The target was a WG repeat-containing protein from Myxococcia.

Target sequence: MLSWVVLWASASGCAAAPPKGWQQGGAELMIPRARWFNGDAVVDVDHDGRVLLNGKHVLNVDRAGRAYDPYDAPVALLGSDGHLVGPDDEPMGWVGAGEAILPGDDGPWVVVAPSGEVVRTNDDGDPVPFGLWVGCNQIPHTLQACTLVSHLVGIHIREMRKRRRGGVSVGVGVGVGVGFGP

Starting minibinder sequence: GKVTEEQYLKADDETMDWIDKNYGKKLLEEISKGNYKEAEKIIKEAAKKFNKRLEQKLEQIKEEQ

Predicted complex (target, then binder):
């Protein structure tokens, strides 16, 4: 009998608080039309801030440094000083124009060169290739936007690849290749 | 002069369209073959061309104002 009341209370009271300053915004970004090629991952960025991973809408970013999911829930706010903060003010690292740092680290885990080359740091501290951007020009505002996308979407790509390595018993081709026919 | 956001978005779209026309087919072909080293070379050149052409378009817009 009280399931409507419980559902309403859950919907109205359970959301994490947006990052401090969410309404005011943070860093000034310019969102390019750009594409990041990273092996079997293709990330598209559109001027309206929509971010697609292999054609699936996974993130929005805006000119004021807000990142939010496809349902408008806050994911992170990039401050004008480069600090990235999630809901409930959870630290999410640091993002500059060409470098991003994981929370608690003192060096970059991903680097985006003005040429578009992307490298990441593996678990042993060595640089490894992490794809190439087209459309991220050399001005800081667009490079920082691409770096933010590489930080947020790149964490997801890295984690998915770790899980495939750790336990895939299904044959090759089950993942991304099947989803992209012509 | 200044470049409006609308002018930037148009220039950016035109530049990406040019990239797709000039590099898109070859890039898809190399990726489908698994020739990722060749694809990387194509993407690297495309990225450089994108930046150069966009910069030229934006500079022309500034000069016209």
């Amino acid at each position: 009998m009280l399931s409507w009341v419980v559902l309403w209370a859950s919907a109205s009271g359970c959301a994490a608080a947006p990052p401090k300053g969410w309404q005011q915004g943070g860093a000034e970004l310019m969102i390019p039309r750009a594409r990041w090629f990273n092996g079997d991952a293709v990330v598209d960025v559109d001027h309206d801030g929509r971010v697609l991973l292999n054609g699936k809408h996974v993130l929005n970013v805006d000119r004021a440094g807000r990142a939010y999911d496809p349902y408008d829930a806050p994911v992170a706010l990039l401050g004008s000083d480069g600090h990235l903060v999630g809901p409930d003010d959870e630290p999410m690292g640091w993002v500059g124009a060409g470098e991003a740092i994981l929370p608690g680290d003192d060096g970059p885990w991903v680097v985006v060169a003005p040429s578009g080359e992307v490298v990441r740091t593996n678990d042993d501290g060595d640089p490894v290739p992490f794809g190439l951007w087209v459309g991220c020009n050399q001005i800081p505002h667009t490079l920082q936007a691409c770096t933010l996308v590489s930080h947020l979407v790149g964490i997801h790509i890295r984690e998915m690849r770790k899980r495939r390595r750790g336990g895939v018993s299904v044959g090759v081709g089950v993942g991304v290749g099947v989803g992209f026919g012509p | 002069g200044k470049v409006t956001e609308e002018q930037y978005l148009k220039a950016d779209d035109e530049t990406m369209d040019w990239i797709d026309k000039n590099y898109g087919k070859k890039l898809l072909e190399e990726i489908s073959k698994g020739n990722y080293k060749e694809a990387e070379k194509i993407i690297k050149e495309a990225a450089k061309k994108f930046n150069k052409r966009l910069e030229q378009k934006l500079e022309q817009i500034k000069e016209e104002q």

Every structure and every effect on binding here was predicted by computer, not measured.

The first candidate carried N51M, in the binder's second helix, where the asparagine only grazed target P114, C136 and N137. Predicted binding was essentially unchanged, so the starting design remained the current lead. Methionine merely brushed target S115, N137 and Q138, probably burying too little surface to matter.

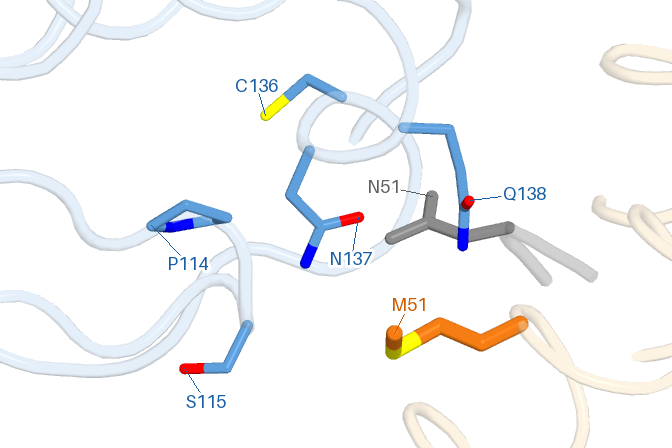
N51M beside target P114, S115, C136, N137 and Q138, with the old side chain gray, the new one orange and target residues blue. These views use one predicted model apiece and draw its polar contacts as dashes; only those that persist from model to model count as bonds in the text.

Next door, F50L replaced a ring that lay against target V134 and G135. This candidate underperformed in silico and was dropped. No reliable bound arrangement emerged, so we could only infer that leucine covered this patch less well than a broad, flat ring.

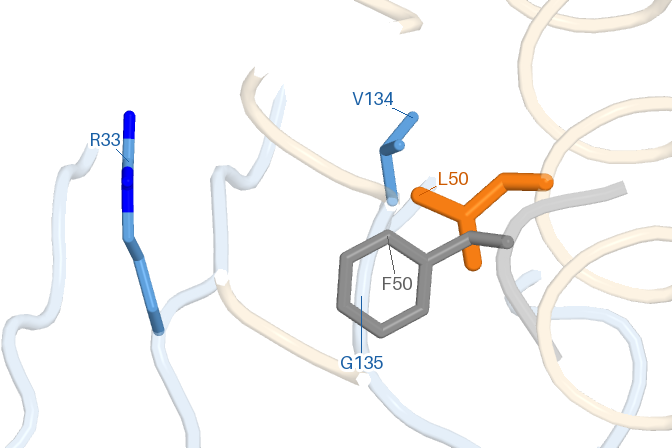
F50L with target R33, V134 and G135.

Y8F/L54M changed both helices. Y8, in the first, rested on target M30, while L54, in the second, hardly reached target N137. The modelled interface improved, making this the current lead. F8 contacted target M30, Q138 and T142, M54 leaned on Q138, and binder N51 gained a hydrogen bond to that same glutamine. Closer packing around Q138 may have helped, but neither substitution could be credited alone.

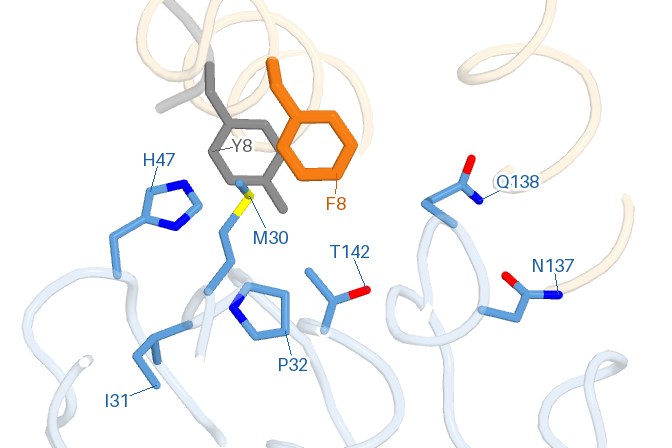
Y8F with target M30, I31, P32, H47, N137, Q138 and T142.

In the second helix came Y36L/I43L. Y36 had covered target G39 and D40, and I43 had met target F37 and L132. The candidate performed comparably in silico and was not kept. L36 found no stable partner, L43 kept only F37, and binder D20 lost its salt bridge to target R35, although binder E5 now packed against target R63. The contacts did not explain why the losses cost so little.

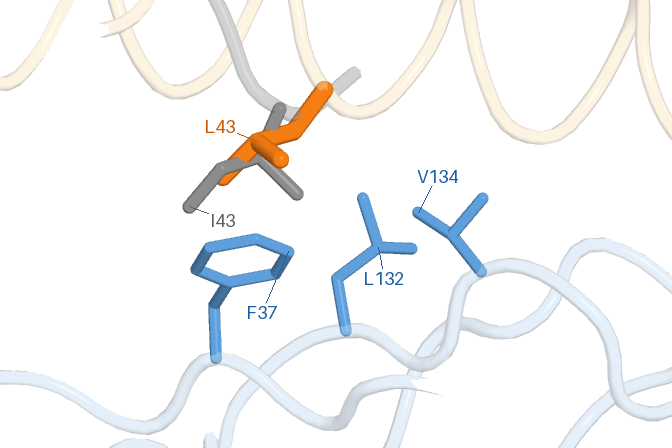
I43L with target F37, L132 and V134.

What about I43F, at that same isoleucine against target F37 and L132? It was predicted to boost binding and joined the current lead. The ring kept both partners and added target R35 and V134, while binder A39 settled against F37. Filling this largely hydrophobic patch on the target's strands apparently outweighed losses elsewhere, including the contacts of binder N51 and M54 with target Q138.

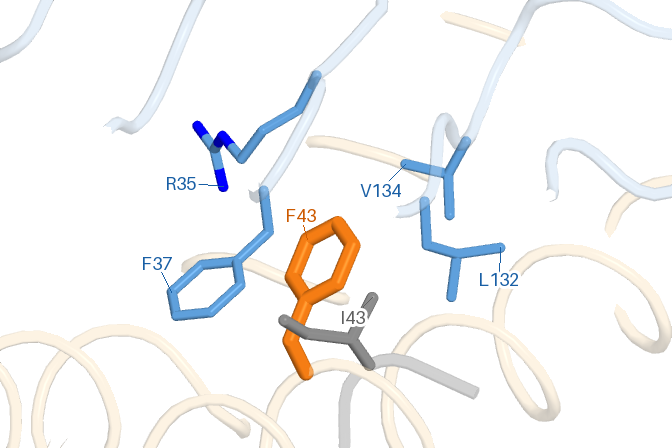
I43F with target R35, F37, L132 and V134.

F43L then exchanged the ring spanning target R35, F37, L132 and V134 for leucine. The modelled interface deteriorated sharply, and phenylalanine stayed. Leucine reached only F37, and binder A39 lost its hold on that residue. Being hydrophobic was seemingly no match for having the ring's breadth.

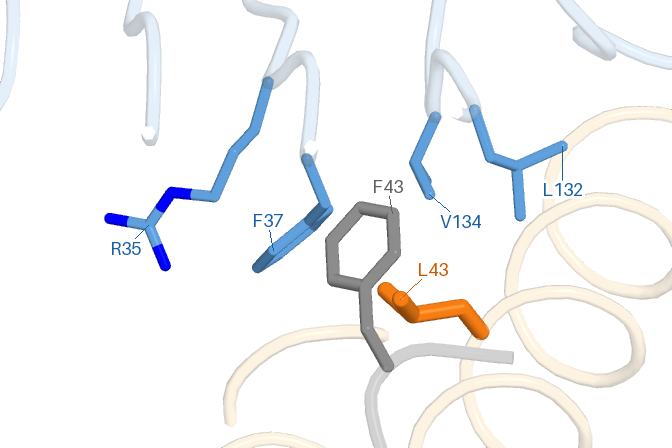
F43L with target R35, F37, L132 and V134.

D12Q/M16W took us to the first helix. D12 had touched target R33 and H47 and hydrogen-bonded to the R33 backbone, while M16 lay across target R33, A34, R35 and V134. The pair outperformed the current lead in silico and was carried forward. Q12 met target P32 and hydrogen-bonded to the backbones of R33 and G135. W16 kept methionine's partners and added its own bond to the R33 backbone. Both new side chains could donate hydrogen bonds, which plausibly suited exposed backbone, though their separate shares were unknown.

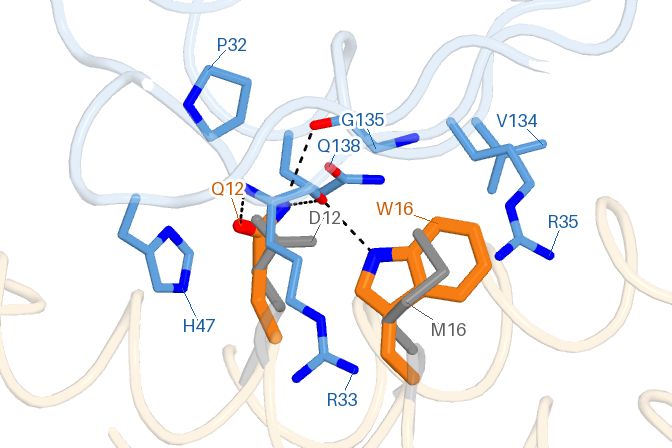
D12Q/M16W with target P32, R33, R35, H47, V134, G135 and Q138.

Farther along that helix, L27F replaced a leucine that now only skimmed target R35 and F37. The modelled interface improved, and this became the current lead. Phenylalanine packed against both residues and target V42, which binder I31 now reached too. The larger side chain likely closed a gap that leucine had left.

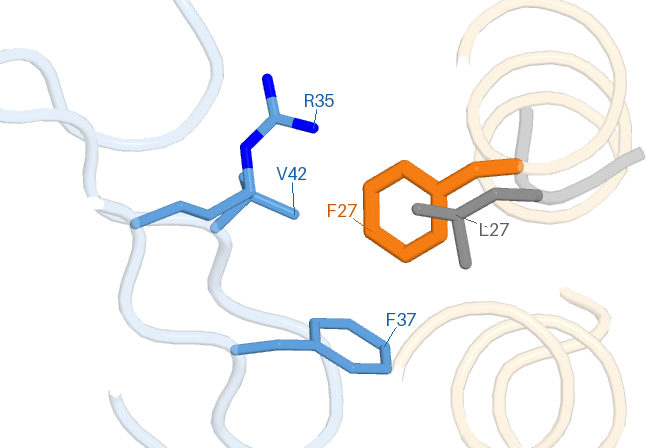
L27F with target R35, F37 and V42.

E5S/D13L removed two negative charges from the first helix. E5 had touched target M30 and formed a salt bridge with R63, while D13 had paired with target R33 and hydrogen-bonded to H47. The substitutions were predicted to diminish binding and were set aside. S5 scarcely reached M30, L13 simply rested on H47, and binder D17 also lost its bridge to R33. Lost charge pairing with the arginines was the probable cause.

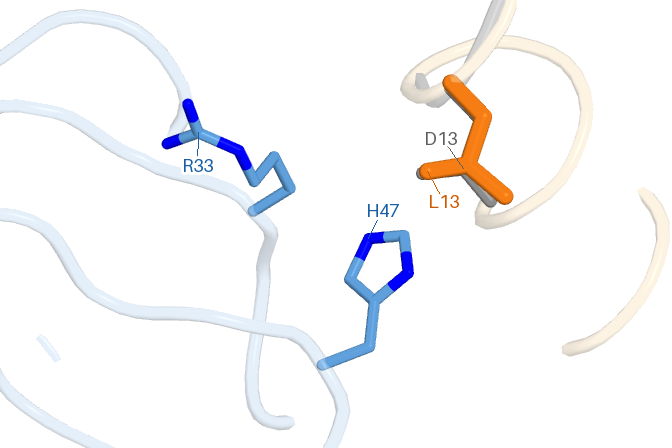
D13L with target R33 and H47.

E5L/Q12R altered the same glutamate, partner of target M30 and R63, along with the glutamine that engaged target P32 and the R33 and G135 backbones. It underperformed badly in silico, leaving the current lead in place. There was no trustworthy bound structure to inspect. Removing an acid while adding a positive charge near target R33 could have been electrostatically unfavorable, but either substitution might have dominated.

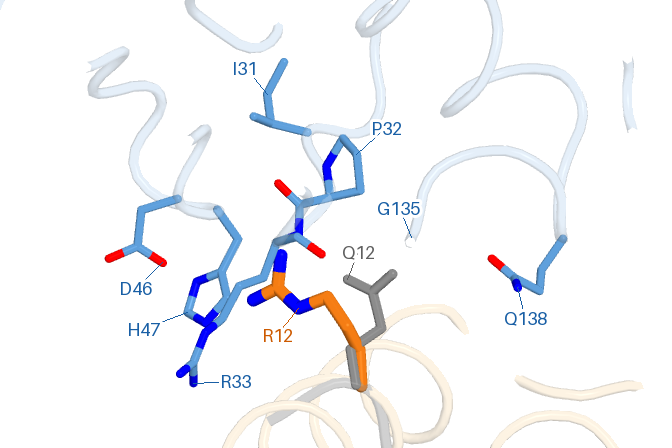
Q12R, with the variant laid onto the earlier design's pose, beside target I31, P32, R33, D46, H47, G135 and Q138.

F8Y restored the original tyrosine where phenylalanine sat among target M30, Q138, I139 and T142. Predicted binding held about level, and F8 stayed. Tyrosine packed similarly, trading Q138 for target N137, to which it also hydrogen-bonded. Either ring seemed acceptable here, a further reason not to credit Y8F alone for the earlier gain.

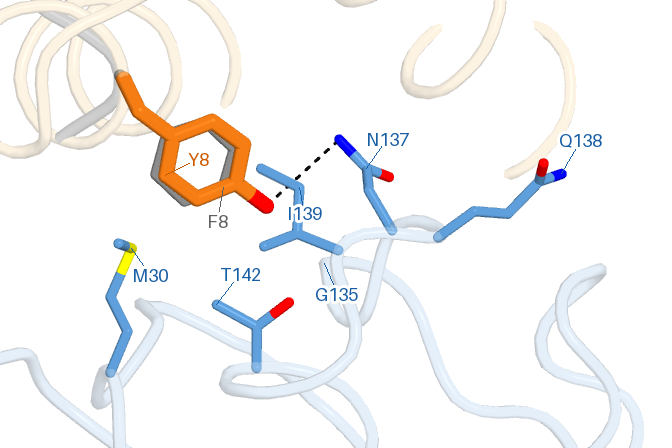
F8Y with target M30, G135, N137, Q138, I139 and T142.

In the second helix, A39L enlarged an alanine that touched target F37. The modelled interface deteriorated severely, and the candidate was discarded. Leucine still met F37, but binder F27 lost target R35 and V42, and binder I31 lost F37. The extra bulk probably crowded its neighbors away from their partners.

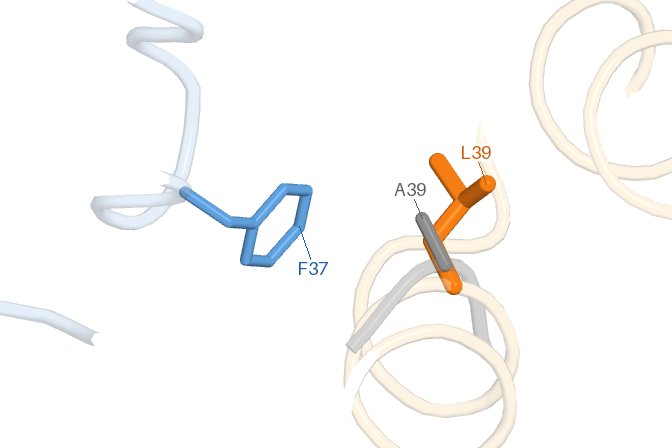
A39L with target F37.

F27Y/A47L added a hydroxyl to the ring lying on target R35, F37 and V42, and enlarged a second-helix alanine in faint contact with target L132 and V134. This was predicted to diminish binding greatly, so neither was kept. The binder shifted: L47 packed against L132 and V134, Y27 met target F180 instead of its former partners, and binder I31 left F37 and V42. A poorly accommodated hydroxyl, a leucine acting as a wedge, or both might have been responsible.

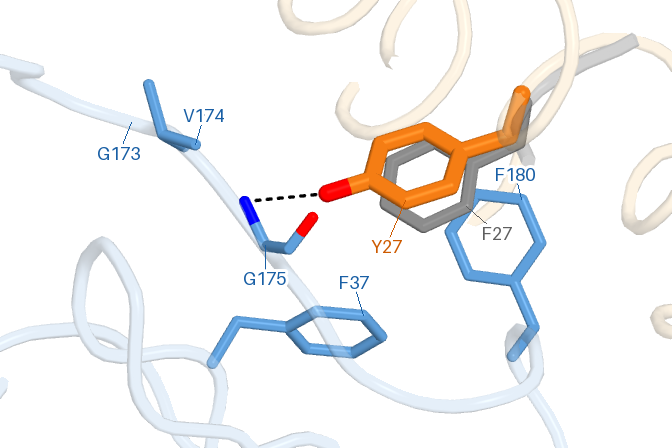
F27Y, with the old binder laid onto the new pose, beside target F37, G173, V174, G175 and F180.

F8R/K44Y replaced the first-helix ring among target M30, Q138, I139 and T142, and a second-helix lysine that just brushed target L132. The candidate roughly matched the current lead in silico without replacing it. R8 hydrogen-bonded to the Q138 backbone and lay along target I139 and P140, while Y44 rested on L132. These contacts may have offset the loss of the ring.

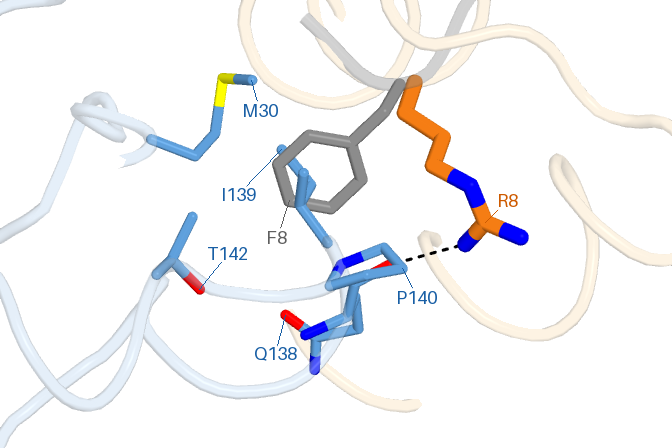
F8R with target M30, Q138, I139, P140 and T142.

I31Q put a polar side chain in the first helix, where isoleucine contacted target F37 and V42. The modelled interface was about as good as before, and I31 was retained. Glutamine kept V42 and hydrogen-bonded to the backbone of target G39, perhaps an even trade for the packing on F37.

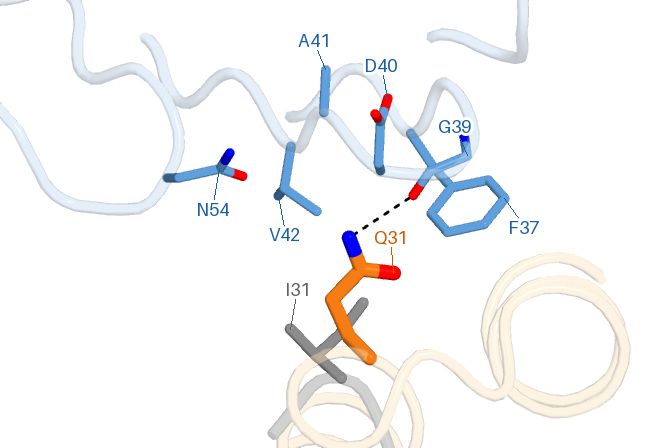
I31Q with target F37, G39, D40, A41, V42 and N54.

The best design overall thus carried Y8F/D12Q/M16W/L27F/I43F/L54M. It far outperformed the start in silico, with a confidently predicted interface.

Its sequence was: GKVTEEQFLKAQDETWDWIDKNYGKKFLEEISKGNYKEAEKIFKEAAKKFNKRMEQKLEQIKEEQ

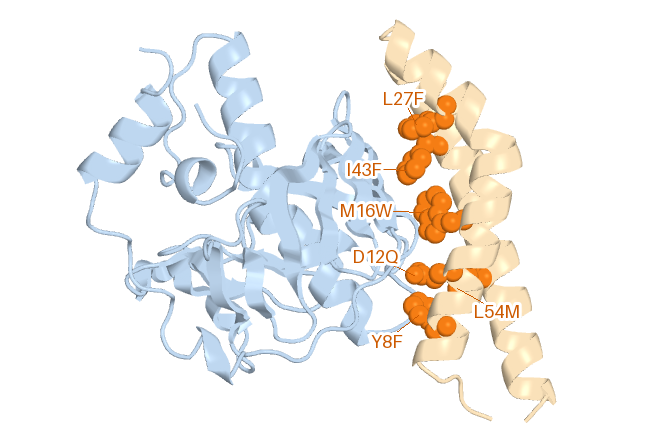
The final complex, with the target pale blue, the binder pale orange and side chains that differ from the start as orange spheres.

So what did this target want from a binder? The predictions favored aromatic rings against its strands: F27 and F43 around target F37, and F50 on target V134 and G135, each preferred to leucine in a single substitution. They also favored binder Q12 and W16, introduced together, which combined packing with hydrogen bonds to the target's backbone. Acids facing target R63 and R33 appeared worth keeping, although binder E5 and D13 were changed only in double substitutions. Binder position 8 accepted either phenylalanine or tyrosine, and position 31 either isoleucine or glutamine. The predictions argued against shrinking the rings at binder positions 27, 43 and 50, adding bulk at 39, combining tyrosine at 27 with leucine at 47, and making the first helix less acidic where it faced the target's arginines.